Reading the interface between a nanobody and a tRNA-binding domain

This site on a tRNA-binding domain-containing protein mixes hydrophobic side chains with basic ones and with exposed backbone. A binder has to cover the greasy surfaces without burying polar groups that lack a partner.

Target: MEHVNPEPATIDAFMSFDIRVGKITKAEKNEKAIKPAYKLYIDFGSDIGEKQSSAQICQNYTEEQLVGKQILAVVNFPPRRVAGFKSEVLVLAAVCGDQGTVLIQPERDVNLGTRML

Starting nanobody: QVQLQESGGGLEQAGDSLRLSCAASGLEDDDISWGWFRQAPGKEREFVAYIFVIIDFTYYTNSVKGRFTISRDNAKNTVYLQMNSLKPEDTAVYYCARSDAFSFSWRASLFDYWGQGTQVTVSS

A model of the two together, with the target as the first chain:
């Protein structure tokens, strides 16, 4: 249980994160990960293109459930190699303890690459 | 094989300061986030401090905010916990944790690697 009271946010800080809608086109288990994780391949539309991420979401999702699913991700962080996999985006999720990690999606499908504001 | 080793624990008086270190070895991947957790006798492990290294973001549990500071040494693959104005209720075994998932969370279940812990004891 976290009792963190951050300083008030600013609009500039919010806008510095480039958060986009993408669609998972492929998911496969990441065999190098200590905790169960998927290697995700995500299409963010023609301007941004395909990006990769490793995400710890195996408790709630199968590969079949993931392919075709729209998600939100931060696309403007520097890439990092994690569990042997180059991760380029941070996929947004609600982390729910015993309920596991639950992806965040647009309420209905939208064009890929749409920016969250 | 990835290993985390805490050091710097000990016996202190209330009001003193102490700096914990956590060194990682056997790593091939970039770090994403680190956390400090603690467990007092007879209590459940609780979150203390978190750093998301990509943007140098830090988070603290309310009871340590303003007194504890988490920091990171990129070159040494090491994270620190500076503990100022120690109180008897800070007495616990302190655990370092590291996540190599590209995710943003300080929940214990999402950390991949854990140290063995270092004892901090604060007397009145």
């Amino acid at each position: 249980m976290e009792h963190v009271n951050p300083e008030p946010a600013t609009i500039d800080a919010f806008m510095s994160f480039d958060i986009r809608v993408g669609k998972i086109t492929k998911a496969e288990k990441n065999e190098k990960a200590i905790k169960p994780a998927y290697k995700l391949y995500i299409d963010f539309g023609s301007d941004i293109g395909e990006k990769q991420s490793s995400a710890q979401i195996c408790q709630n999702y199968t590969e079949e459930q993931l392919v075709g699913k729209q998600i939100l991700a931060v696309v403007n962080f520097p890439p990092r190699r994690v569990a042997g996999f180059k991760s380029e985006v941070l996929v947004l999720a609600a982390v729910c303890g015993d309920q596991g990690t639950v992806l965040i999606q647009p309420e209905r499908d939208v064009n890929l690459g749409t920016r969250m504001l | 094989q990835v290993q985390l080793q805490e050091s710097g624990g000990g016996l202190e008086q209330a009001g003193d300061s102490l700096r914990l270190s956590c060194a990682a070895s056997g790593l091939e991947d970039d770090d994403i986030s680190w956390g400090w957790f603690r467990q007092a006798p007879g209590k459940e492990r609780e979150f203390v401090a978190y750093i998301f290294v990509i943007i140098d973001f830090t988070y603290y549990t309310n009871s340590v905010k303003g007194r504890f500071t988490i920091s990171r040494d990129n070159a040494k693959n090491t994270v620190y916990l500076q503990m100022n104005s120690l109180k008897p209720e800070d007495t616990a075994v302190y655990y370092c944790a590291r996540s190599d998932a590209f995710s943003f969370s300080w929940r214990a279940s999402l950390f991949d690697y854990w140290g063995q812990g270092t004892q901090v004891t604060v007397s009145s």

Residues are numbered sequentially along each chain, without an antibody scheme. All structures and outcomes here are computed, and none has been measured. Each variant is built on and compared with the incumbent, the best design so far, and all mutations are in the binder.

What do I55N and Y59H do to CDR2, where I55 rests on target F17 and F77, and Y59 on target V4? Prediction: the effect is strongly negative, and no reliable binding mode emerges. Both replacements are more polar, which may suit these hydrophobic partners poorly.

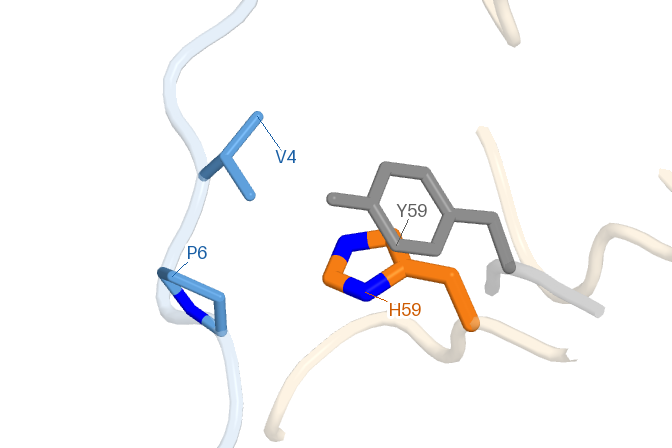
Y59H beside target V4 and P6, with the old side chain gray, the new one orange and target residues blue. These views use one predicted model apiece and draw its polar contacts as dashes; the text goes by what most predictions agree on, which may be fewer bonds.

F104 grazes target L90, and Y113 lies against target I34. How do F104Y and Y113S fare? Prediction: the effect is negative, with an uncertain pose. Serine probably cannot cover I34 as a ring does, though F104Y may contribute.

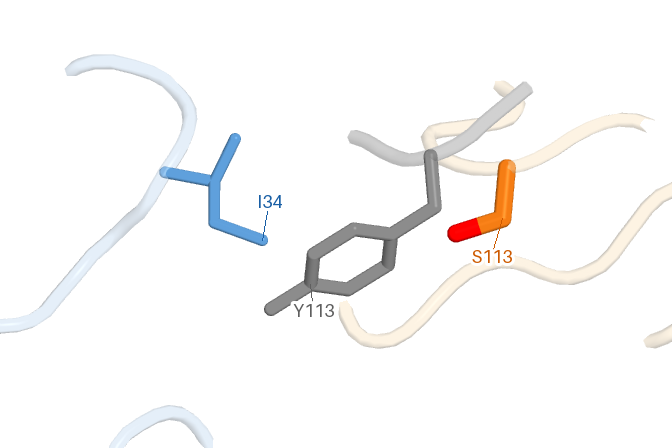
Y113S beside target I34.

D112 in CDR3 hydrogen-bonds to target Q56. What follows from D112A? Prediction: a large positive effect makes this the incumbent. A112 packs against target I34, and new hydrogen bonds join binder D100, F102 and S103 to target I34, S54 and Q56, respectively. Removing a charge beside a hydrophobic residue apparently lets the loop settle, outweighing the lost bond.

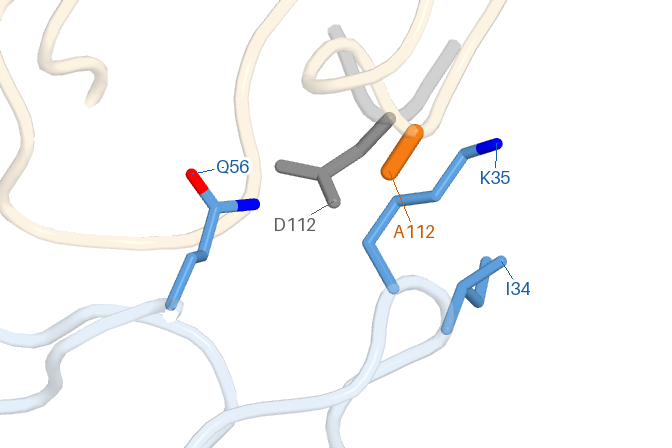
D112A among target I34, K35 and Q56.

What of I32E with W106T, given that I32 contacts target R80 and V82 while W106 has no steady partner? Prediction: the effect is strongly negative, and the pose is unresolved. Despite the nearby arginine, glutamate may be a poor substitute for nonpolar packing; tryptophan could also support the loop.

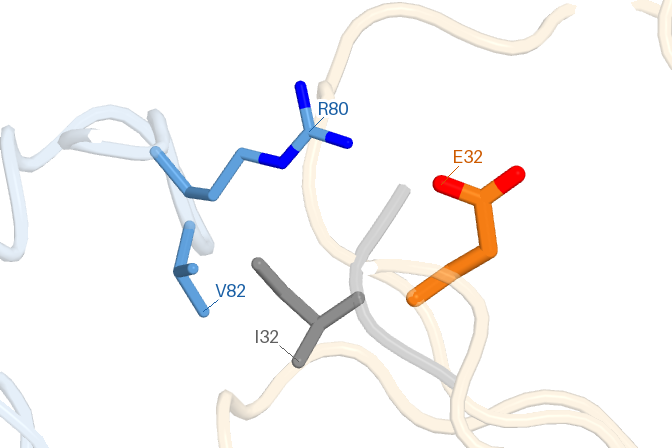
I32E near target R80 and V82.

I55 sits on target F17 and F77, and S105 just reaches target V95. How do I55L and S105G compare? Prediction: a large negative effect, with no dependable pose. Leucine branches differently and glycine may loosen CDR3, but their effects cannot be separated.

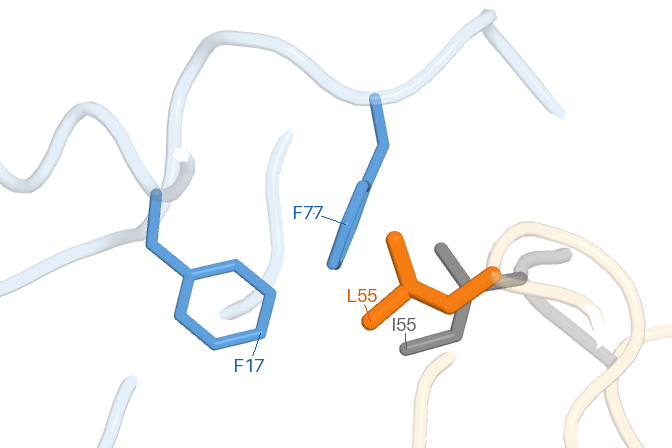
I55L beside target F17 and F77.

In CDR1, D29 bonds to the backbone of target A83 and G84, and D30 to that of R81. What happens with D29P, D30Y and, at a position without steady contact, W106V? Prediction: the effect is sharply negative, and the model cannot place the binder reliably. Proline and tyrosine probably cannot reproduce the aspartates' bonds.

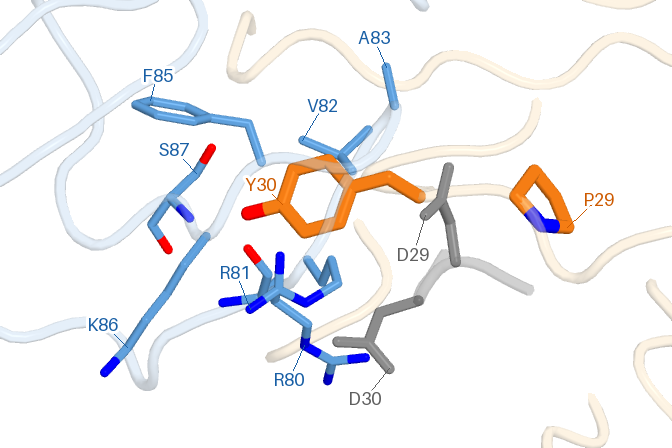
D29P and D30Y, laid onto the earlier pose, along target R80, R81, V82 and A83.

D31 and F111 lightly touch target R80 and K35, respectively, while A101 packs against target Q56. What do D31Q, A101Y and F111Y bring? Prediction: the effect is strongly negative, leaving no trustworthy pose. Crowding by the much larger Y101 is one plausible cause.

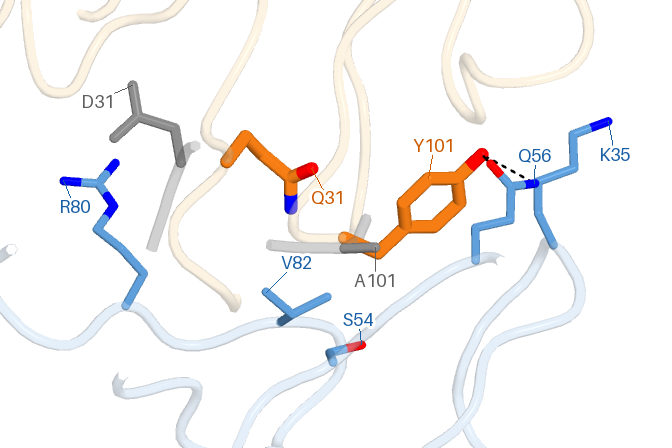
A101Y and D31Q near target S54, Q56 and R80.

F102 packs among target F77, S87 and V89, S105 brushes V95, and R107 contacts V95 and C96. How does the combination F102R, S105N and R107L do? Prediction: strongly negative, with no settled pose. A charge at 102 probably suits its largely hydrophobic pocket badly, and leucine lacks arginine's hydrogen-bond donors.

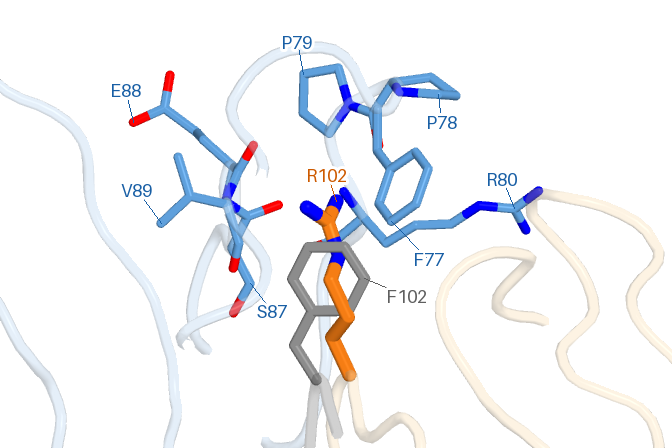
F102R, laid onto the earlier pose, among target F77, S87 and V89.

What about I55L with F102V, where both original residues touch target F77? Prediction: the negative effect is large. L55 keeps target F17 and F77, whereas V102 touches V82 and S87 but loses F77, V89 and the backbone bond to S54. Valine seems too small for this pocket, although leucine is not cleared.

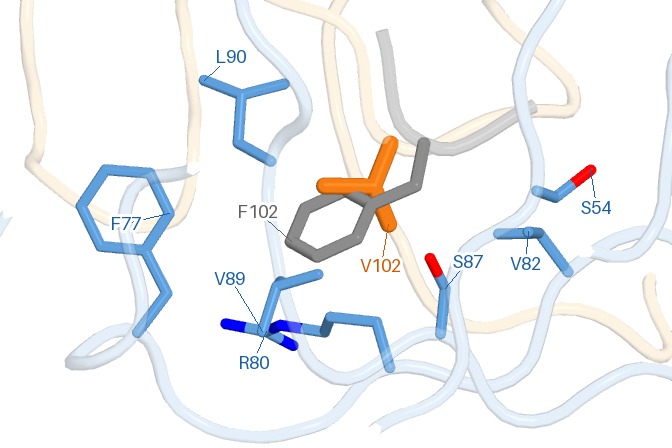
F102V among target F77, V82, S87 and V89.

I54 contacts target F77, P78 and R80, and the backbone of S109 bonds to target K35. What results from I54V and S109E? Prediction: the effect is positive, and both mutations join the incumbent. V54 touches F77 alone, E109 keeps the backbone bond, and binder F102 gains a bond to target S54. Glutamate may complement the nearby lysine, but no salt bridge appears, and the contacts leave the gain largely unexplained.

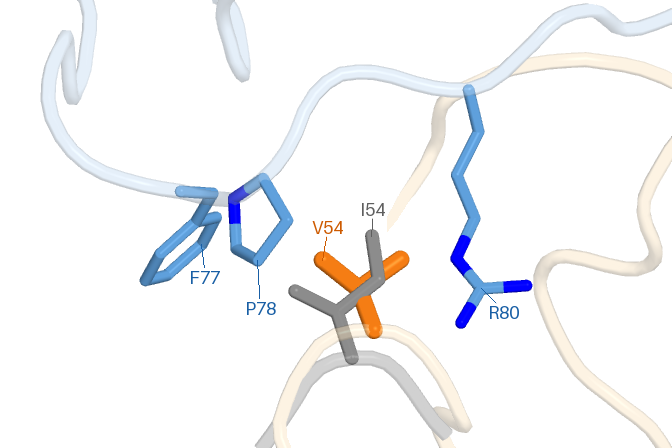
I54V beside target F77, P78 and R80.

F102 now contacts target F77, S87, V89 and L90, and S103 bonds to target Q56. What changes with F102Y and S103N? Prediction: the effect is neutral, so the incumbent stays. Y102 adds a bond to the target P78 backbone and trades F77 for R80, while N103 keeps Q56. Binder K76 also nears target R80, and the like charges may offset any gain.

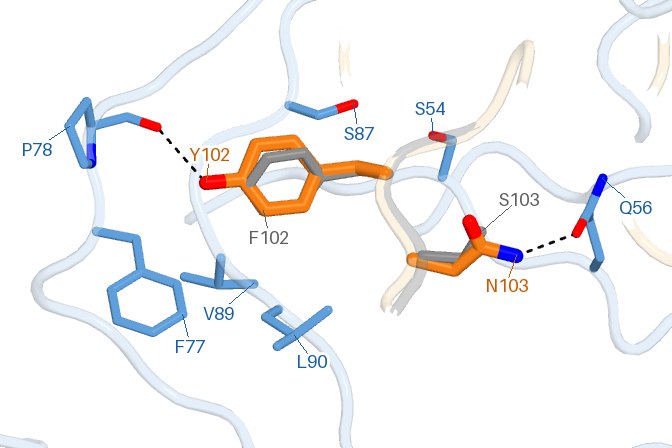
F102Y and S103N near target Q56, F77, P78 and V89.

D100 bonds to the backbone of target I34 and K35, while S105 skims target V95. How do D100N and S105E perform? Prediction: they have a strongly negative effect. N100 loses the I34 bond, A112 leaves I34, and E105 makes little contact. Aspartate's two acceptor oxygens probably serve this backbone better than an amide, though glutamate near V95 may also cost something.

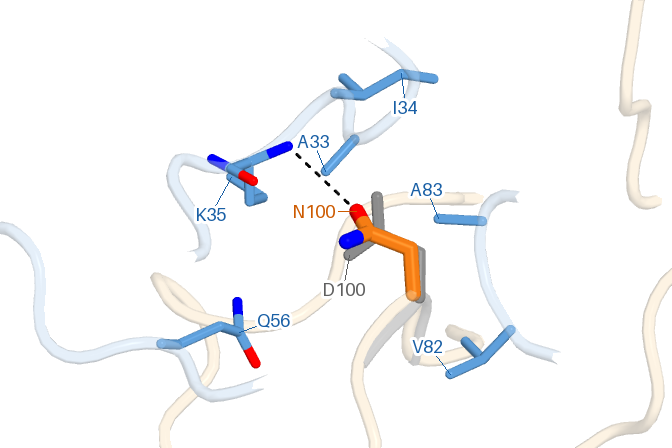
D100N beside target A33, I34 and K35.

Y59 now bonds to target E2 and the H3 backbone, and A101 meets target Q56. What is the effect of Y59K with A101L? Prediction: strongly negative. K59 finds no steady partner, L101 reaches target A37 as well as Q56, and CDR1 loses bonds to target R80 and G84. Extra bulk at 101 may displace the binder, compounding the loss of tyrosine.

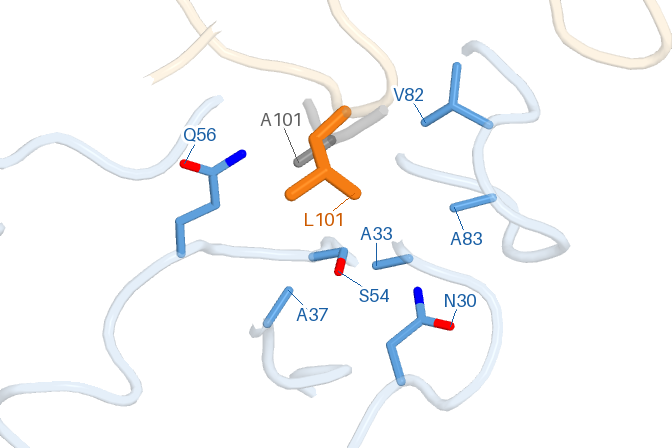
A101L near target A33, A37 and Q56.

A112 rests on target I34. What does A112D do in this setting? Prediction: the effect is strongly negative. D112 regains its bond to target Q56 but gives up I34, and binder D100 leaves target A33. This lone reversal supports the inference that alanine seats CDR3 better.

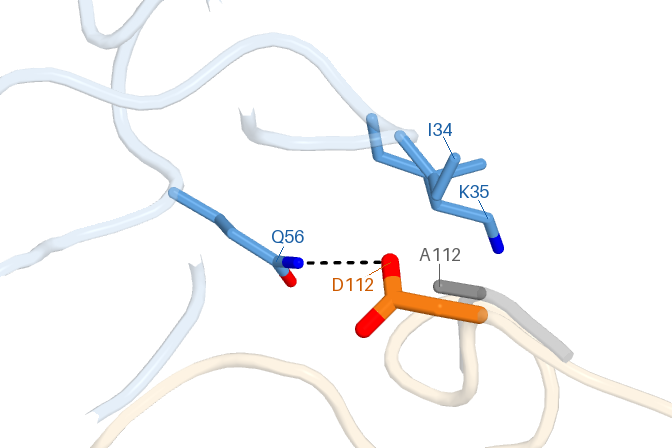
A112D among target I34, K35 and Q56.

S103 and L110 both engage target Q56. What comes of S103N and L110F? Prediction: there is no appreciable effect, and neither is kept. Both preserve their bonds to Q56, and F110 extends to target V95. There seems to be room for a ring, without a net benefit in this pairing.

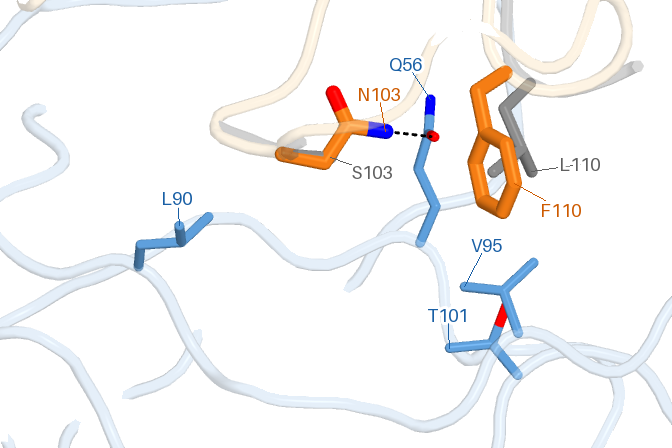
L110F and S103N near target Q56, L90 and V95.

How do F102Y, S105V and L110F work together, at positions touching target V89 and L90, V95 (faintly), and Q56, respectively? Prediction: the effect is positive, and all three enter the incumbent. Y102 bonds to the target P78 backbone, while V105 and F110 both pack against V95. Since F102Y and L110F were each neutral alongside S103N, fuller cover of V95 is a plausible explanation, but S105V is never tested alone.

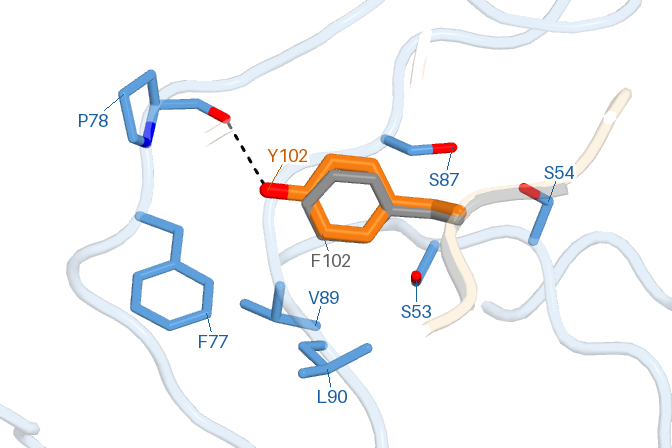
F102Y among target S54, F77, P78, V89 and L90.

D30 bonds to the target R81 backbone, D31 grazes target R80, and F110 spans target Q56 and V95. What follows from D30N, D31N and F110G? Prediction: the effect is heavily negative, with no credible pose. Removing two negative charges near arginines and a packing ring could each weaken the interface.

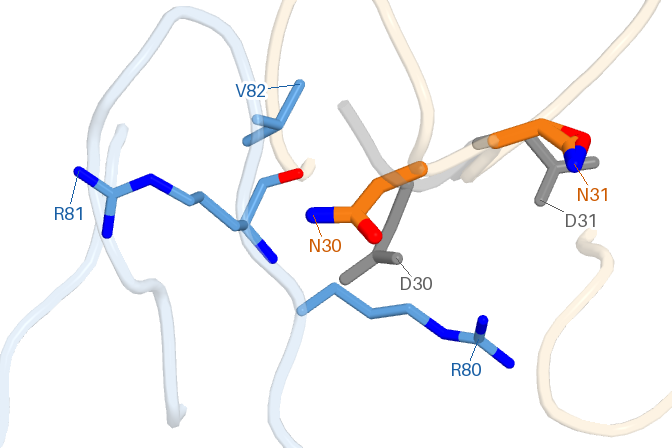
D30N and D31N, laid onto the earlier pose, near target R80, R81 and V82.

A101, F104 and A112 contact target Q56, L90 and I34, respectively. What do A101S, F104I and A112D produce? Prediction: a negative effect. All three keep those partners, and D112 also bonds to the target K35 backbone, but binder D100 loses target A33 and its bond to I34. Aspartate at 112 may again unsettle the loop, though the other mutations could contribute.

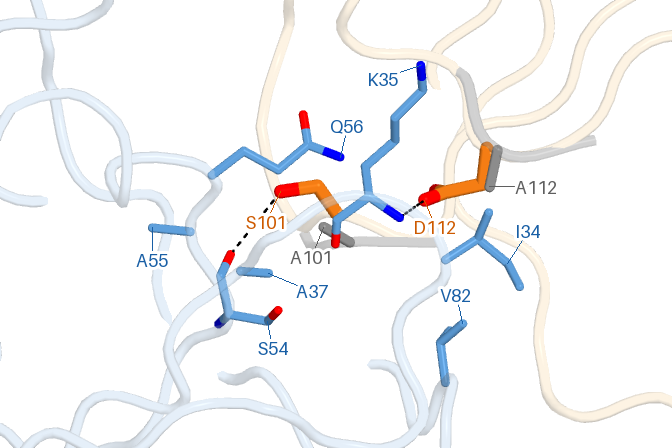
A101S and A112D near target I34, K35 and Q56.

The best design overall carries I54V, F102Y, S105V, S109E, L110F and D112A. Its modelled interface is confident, and it is predicted to be far better than the starting nanobody.

Final nanobody: QVQLQESGGGLEQAGDSLRLSCAASGLEDDDISWGWFRQAPGKEREFVAYIFVVIDFTYYTNSVKGRFTISRDNAKNTVYLQMNSLKPEDTAVYYCARSDAYSFVWRAEFFAYWGQGTQVTVSS

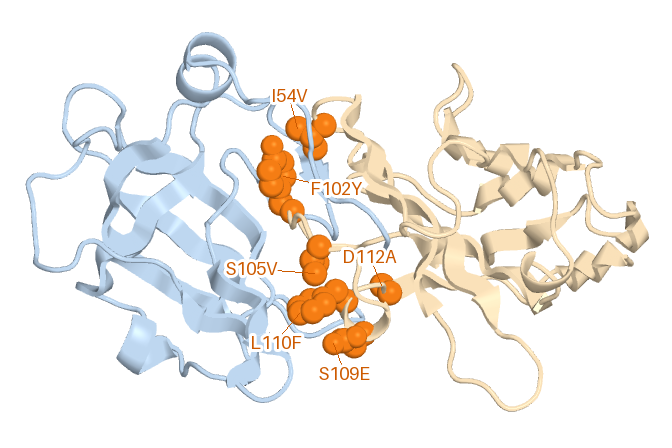
The final complex, with the target pale blue, the binder pale orange and the changed side chains as orange spheres.

The predictions favor a binder that pairs with the target's exposed backbone while covering the hydrophobic residues beside it. Aspartates at binder positions 29 and 30 engage the target stretch from R80 to G84, and D100 holds the backbone of target I34 and K35. An aromatic ring at 102 fills the pocket by target S87, V89 and L90. Nonpolar side chains are favored at 32 against target V82, at 54 and 55 against F77, and at 105 and 110 around V95, with a small residue at 101 and alanine at 112.

The clearest thing to avoid is aspartate at 112, even though it can form a hydrogen bond. Bulk at 101, a small or charged residue at 102, polar replacements at 32 and 55, and loss of the backbone-binding aspartates also look unfavorable, though that evidence comes from combined mutations.